Scientist: The target is a DUF1492 domain-containing protein: MTDYKTVKAWFQQCRDGAAAVKAQKQKIQRIRDAAEKCTQSLNGMPTGGSSGDKVGDAVARLDAEERELKQMEQRLALLKMNATCRAYTGAVDPETVRQGDCIRMFYIESKHQPAIVEALGLCENSEVSKIIRRGCERLALLWDTLE

The starting minibinder is: MPDRALITLEDLIELYRKAPRQVEGLEDAGTIKDIEELFERLGKKEKYTASEAAQAVFSVFARDVQENGPSEDMEELFYAFFRELVKIRARLLR

Co-folded model of the target and the binder:
Amino acid sequence: MTDYKTVKAWFQQCRDGAAAVKAQKQKIQRIRDAAEKCTQSLNGMPTGGSSGDKVGDAVARLDAEERELKQMEQRLALLKMNATCRAYTGAVDPETVRQGDCIRMFYIESKHQPAIVEALGLCENSEVSKIIRRGCERLALLWDTLE
Amino acid sequence: MPDRALITLEDLIELYRKAPRQVEGLEDAGTIKDIEELFERLGKKEKYTASEAAQAVFSVFARDVQENGPSEDMEELFYAFFRELVKIRARLLR
């Protein structure tokens, strides 16, 4: 039987995926910065004619890492779109719509709870956690019917 | 149980036309065909539940991502469109 913790863990993949994409972008930027520094050192001190190999290696590495990023972004985009549909499944009144809103903002948009409180006009952070739990409990009851 | 909120095909087309205005820098020429393809899959009803409309939107954007790869513009358009669907449904249920 699916419980609300299983539903939460499933939605957590969106936050984990977003963090992984961010880390990959930072990795690519570090590689670009290193390649620029290498190009600058070539101006003054050739060391045996392999300078083109170093630039070519950096370009090839960047191409590989950018392809990985696109694959990660594709997987994440599909997950987030599916998660959005799941978050609002069966949302038929203002309360269940608010459950979808909190799940979307927290898991899919990776917002922290104070931002959700402000956006929705809620009283406090613990209200966000309670709304998310109620939403995940509702979704757990129908979880096996979702695609 | 809640009232049924029904969304017309014209409402969905209007949302598609309006949603790009909510996405900064988006200039979109191709998404009307994507919406029409989804409604072919839904049997071209005059009216949809919010859940049927959400599934239609998801199916087209997911297919586009699978065939053409991810695009920040298309992802933001999906979320803009979906937020408008949710607002319409909430308004109809008041």

All the structures and binding effects we discuss are predicted rather than measured.

In the first trial, does G69L make this a worse binder?

Colleague: Yes, it is predicted to bind worse. The binder's Gly69 sits in a loop, just grazing the target's Gln74, and with leucine no reliable binding arrangement emerges. Glycine allows backbone angles that leucine resists, so the loop may need that freedom. The starting design stays.

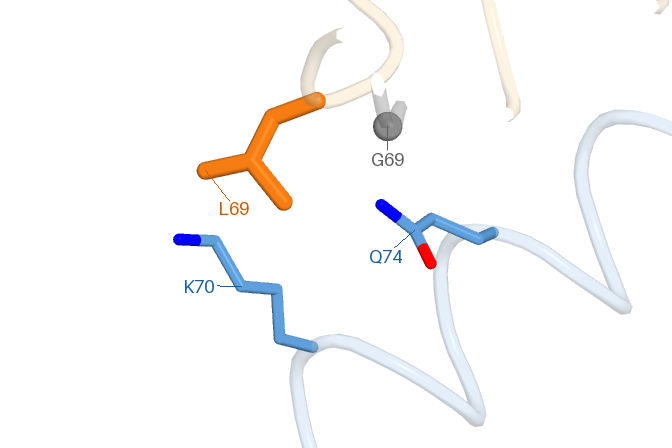
The G69L change near target Lys70 and Gln74, with the old side chain gray, the new one orange and target residues blue. These views use one predicted model apiece and draw its polar contacts as dashes; the text counts only contacts that most of the models share.

Scientist: If the starting design acquires F61L and A62S, which way does binding move?

Colleague: Downward, the prediction says, so both are dropped. On the binder's helix 3, Phe61 rests against target Met81, while Ala62 brushes target Leu78 and Met81. The variant cannot be placed with confidence. A smaller leucine may cover Met81 less well, but the polar serine could also be responsible.

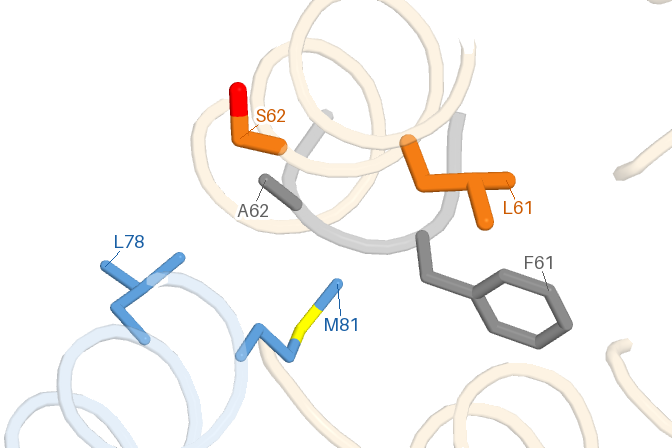
F61L and A62S, shown with target Leu78 and Met81.

Scientist: Is binding lower or higher after F58Y and Q66R?

Colleague: Higher, as modelled, and both carry forward. On helix 3, Tyr58 lies against target Met81, Asn82 and Cys85, as phenylalanine does, and Arg66 keeps glutamine's contact with target Leu78. A hydroxyl may suit the polar Asn82, and arginine's long stem may suit leucine, but the unchanged partners leave the gain unexplained.

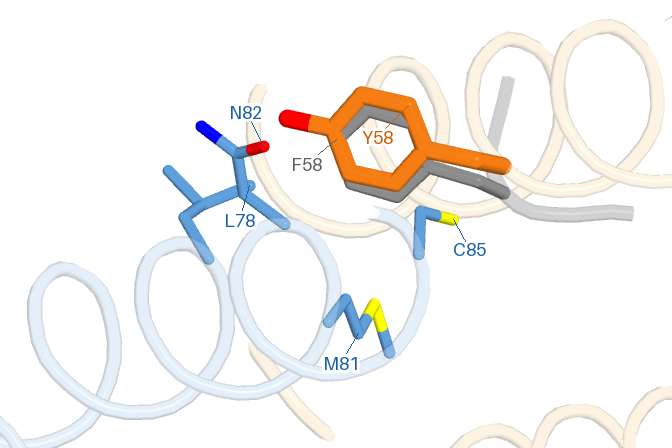
F58Y beside target Leu78, Met81, Asn82 and Cys85.

Scientist: How does F78L affect recognition of the target?

Colleague: Predicted recognition suffers, so phenylalanine stays. Either side chain at this helix 4 position touches target Met81 and Thr84. Elsewhere, binder Pro70 shifts from target Glu73 to Ala77, while binder Tyr79 and Arg89 reach target Arg104 and Gly90, respectively. These shifts offer no clear reason for the decline.

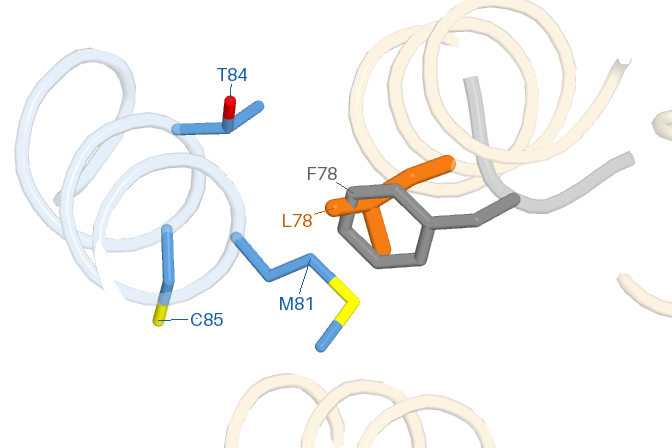
F78L with target Met81, Thr84 and Cys85.

Scientist: With A62N and P70R, is the binder worse than the best design so far?

Colleague: Yes, it is predicted to bind far worse, and neither is kept. Beforehand, binder Ala62 skims target Leu78, and Pro70, in the binder's loop, leans on target Glu73 and Gln74. Afterward, the complex is uncertain. Losing proline's rigidity could loosen the loop, or polar asparagine could sit poorly beside Leu78.

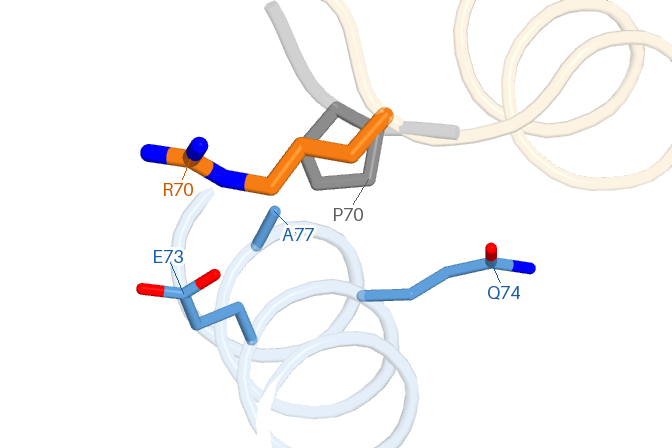
P70R near target Glu73, Gln74 and Ala77.

Scientist: Suppose the best design so far takes on Y58T and A62V. Where does binding go?

Colleague: Probably nowhere; the prediction is about flat. Binder Thr58 gives up the ring's packing and only grazes target Cys85. Meanwhile, binder Val62 settles against target Leu78, and binder Glu75 forms a salt bridge with target Lys80. The gains may offset the loss, and the pair is not adopted.

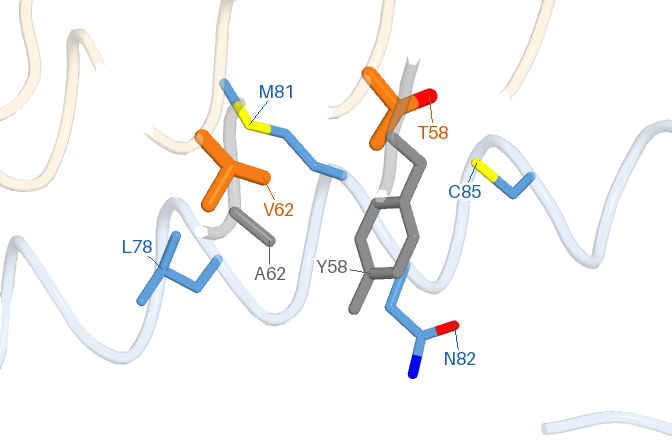
Y58T and A62V alongside target Leu78, Met81, Asn82 and Cys85.

Scientist: Do S51R and Y79T lower binding or raise it?

Colleague: They raise predicted binding, and both are kept. On helix 3, Ser51 has no lasting partner, whereas the longer Arg51 hydrogen-bonds to the backbone of target Thr145. On helix 4, Tyr79 touches target Thr84, while Thr79 meets target Arg104.

Salt bridges also form from binder Glu75 to target Lys80 and from binder Arg83 to target Asp101, and binder Pro70 reaches target Ala77. Removing the bulky ring may let helix 4 settle, though the two changes' effects cannot be separated.

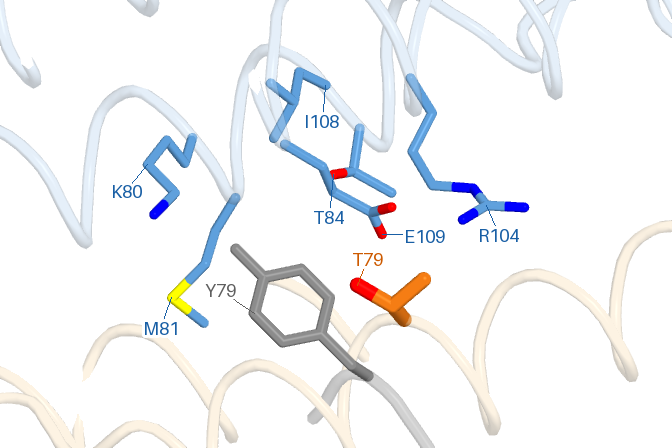
Y79T amid target residues including Lys80, Thr84, Arg104 and Ile108.

Scientist: Can you help me understand what P70V and F78W do to recognition?

Colleague: It is expected to suffer badly, so both are discarded. Binder Pro70 lies against target Glu73, Gln74 and Ala77, and binder Phe78 against target Met81 and Thr84. The variant has no dependable fit. Valine may reshape the loop, or tryptophan may crowd the target helix.

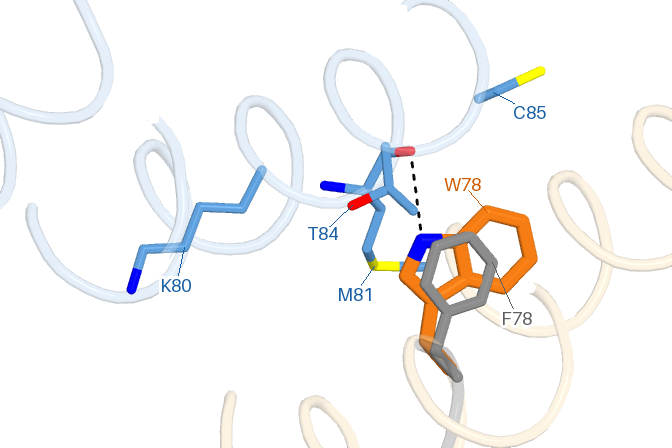
F78W with target Lys80, Met81, Thr84 and Cys85.

Scientist: Is the binder worse after Y58L and E75M?

Colleague: No, it is predicted to bind better, and this becomes the best design so far. Binder Leu58 keeps target Met81 and Cys85 but loses Asn82. On helix 4, Met75 trades the salt bridge for packing against target Ala77, Lys80 and Met81. Covering that largely nonpolar surface, lysine's stem included, may be worth more than a charge pair, though Leu58 could contribute too.

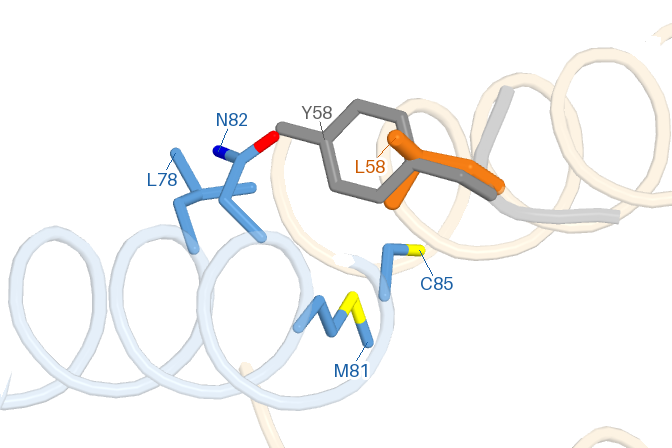
Y58L next to target Leu78, Met81, Asn82 and Cys85.

Scientist: If that design acquires M1Q and R66G, which direction does binding take?

Colleague: Steeply downward in the prediction, with no trustworthy placement, so neither stays. Binder Met1, at the chain's tip, has no stable target contact, while binder Arg66 covers target Leu78. Glycine removes that side chain and tends to destabilise helices, making it the likelier cause, though an unproven one.

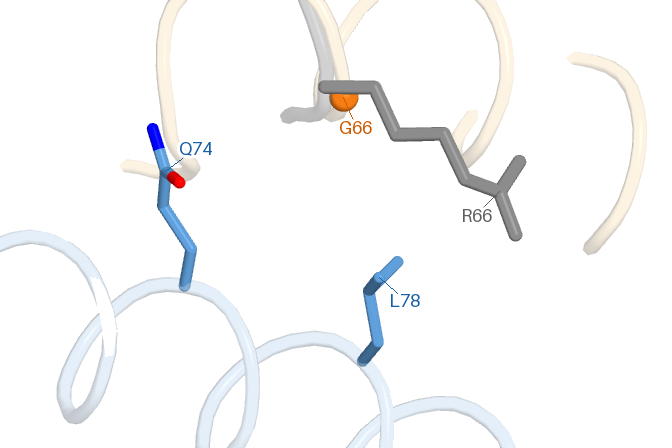
R66G near target Gln74 and Leu78.

Scientist: Is binding lower or higher with Q55Y and V65W?

Colleague: Much lower, as computed, and both are dropped. On the binder's helix 3, Gln55 hydrogen-bonds to target Glu147, and Val65 nestles against target Leu78 and Met81. Where the new rings would sit is unclear. Tyrosine may disrupt the hydrogen bond, or tryptophan may overfill valine's space.

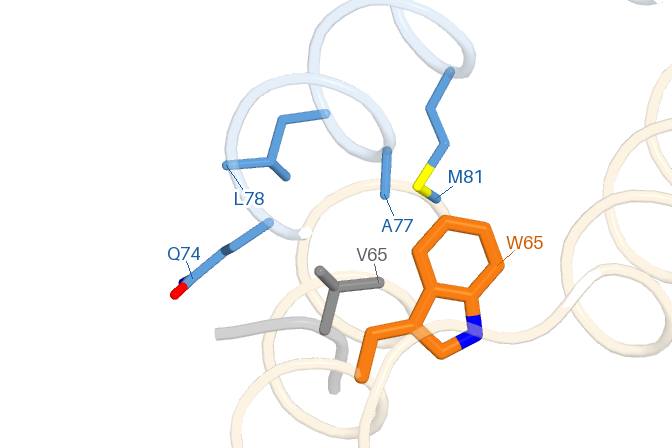
V65W beside target Gln74, Ala77, Leu78 and Met81.

Scientist: I wonder how M1E and F61L affect recognition.

Colleague: Modelled recognition suffers greatly, so neither is retained. Binder Met1 has no steady partner to lose, but binder Phe61 presses on target Met81. Both trials containing F61L fail to give a convincing complex, which suggests the ring matters, although neither isolates it.

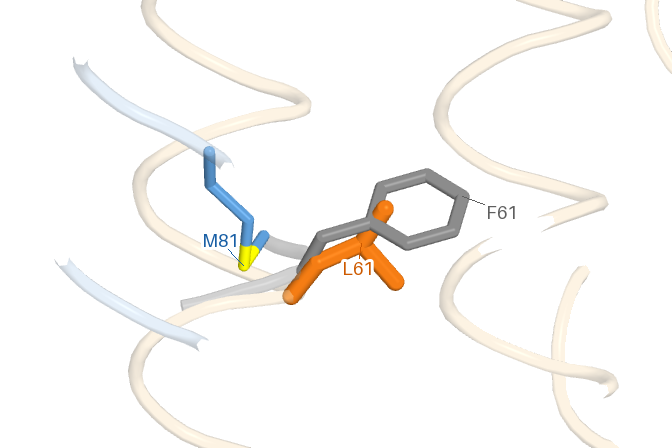
F61L shown with target Met81.

Scientist: Does F78E leave the binder worse than the best design so far?

Colleague: No, it is predicted to bind far better, and the change is kept. Binder Glu78 still touches target Met81 but loses Thr84. Binder Arg51 gains a further hydrogen bond to target Thr145, while binder Leu58 and Val65 reach target Asn82 and Ala77, respectively. Binder Pro70 lets go of target Gln74, and binder Met75 of target Ala77.

Glutamate's charge might suit the nearby target Lys80, but no salt bridge is predicted, and the contacts do not fully explain so large a gain.

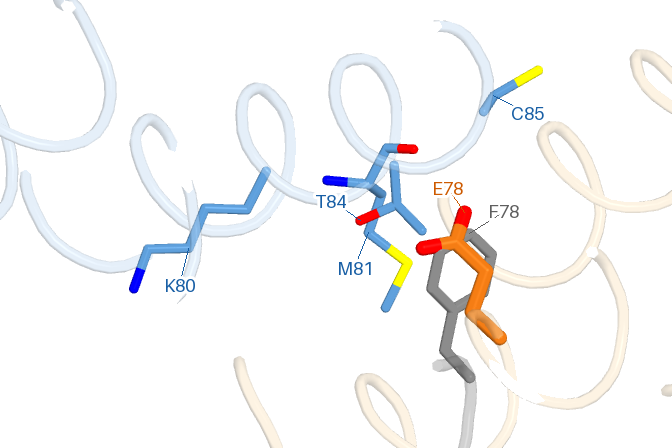
F78E with target Lys80, Met81, Thr84 and Cys85.

Scientist: Suppose A62P and T79V are added. Which way does binding move?

Colleague: Sharply downward, by prediction, so both are left out. Binder Ala62 lightly touches target Leu78 and Met81, and binder Thr79 meets target Arg104; the variant's position is unresolved. Proline lacks the backbone hydrogen a helix relies on and could kink helix 3, while valine removes a hydroxyl beside a charged residue.

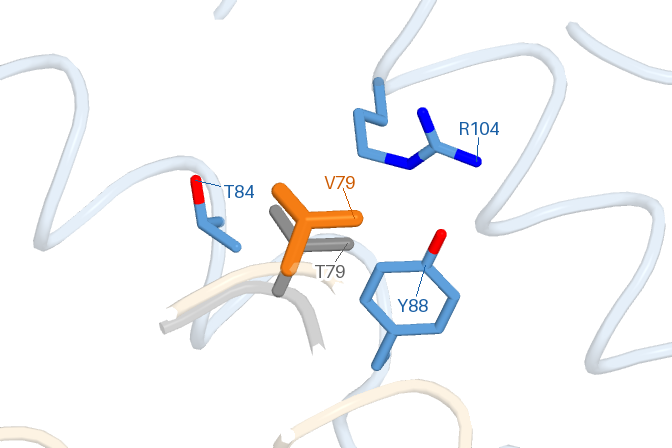
T79V near target Thr84, Tyr88 and Arg104.

Scientist: Is binding lower or higher after L58Y and A90V?

Colleague: Higher, as predicted, and both are kept. Binder Tyr58 contacts target Met81, Asn82 and Cys85, as leucine does. On helix 4, Ala90 scarcely reaches target Val92, whereas the larger Val90 rests against it, plausibly burying more nonpolar surface. Binder Val65 also gains a backbone hydrogen bond to target Gln74 and loses contact with Ala77. Neither change can take sole credit.

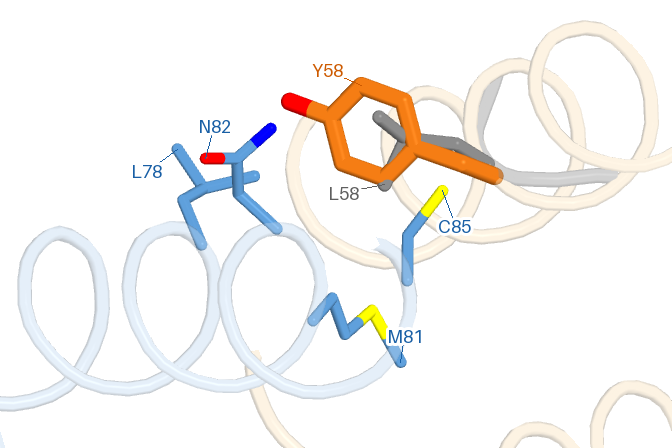
L58Y beside target Leu78, Met81, Asn82 and Cys85.

Scientist: Which design is best overall?

Colleague: That last one, carrying S51R, F58Y, Q66R, E75M, F78E, Y79T and A90V. It is predicted to bind far better than the start, with a confidently modelled interface. Its sequence is: MPDRALITLEDLIELYRKAPRQVEGLEDAGTIKDIEELFERLGKKEKYTAREAAQAVYSVFARDVRENGPSEDMMELETAFFRELVKIRVRLLR

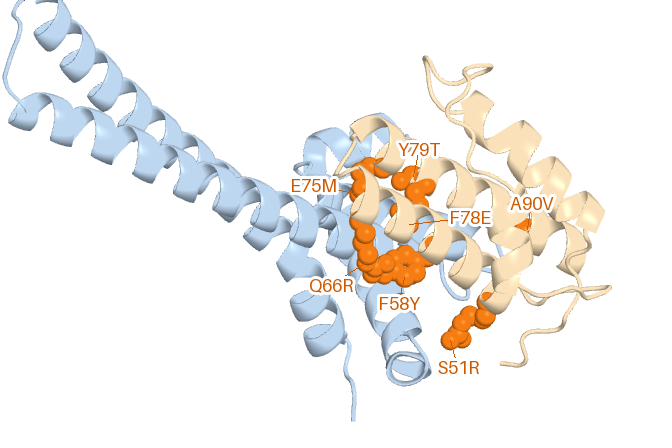
The whole final complex, with the target pale blue, the binder pale orange and side chains that differ from the start as orange spheres.

Scientist: So what does this target want from a binder?

Colleague: The predictions favor snug cover around target Leu78, Met81 and Cys85. The binder's helix 3 supplies it through a sizeable residue at 58, tyrosine or leucine, along with aromatic Phe61, compact Val65 and long Arg66. Helix 4 adds flexible, nonpolar Met75 over target Lys80 and Met81. Further along, the binder's hydrophobic Phe82, Val86, Val90 and Leu93 cover the target from Thr84 to Val92, though of these only position 90 is varied.

They also favor selected polar residues: binder Arg51 reaching target Thr145, Thr79 beside target Arg104, and Arg83 pairing with target Asp101. The clearest single-change lesson is at binder position 78, where glutamate far outdoes phenylalanine and leucine trails both, so a position touching methionine need not be hydrophobic.

Finally, the predictions favor keeping the binder's Gly69. Less certainly, since these changes come in pairs, they argue against replacing its Gln55, Phe61 or Pro70, putting tryptophan at 65 or 78, placing polar residues at 62, and introducing helix breakers such as Pro62 or Gly66.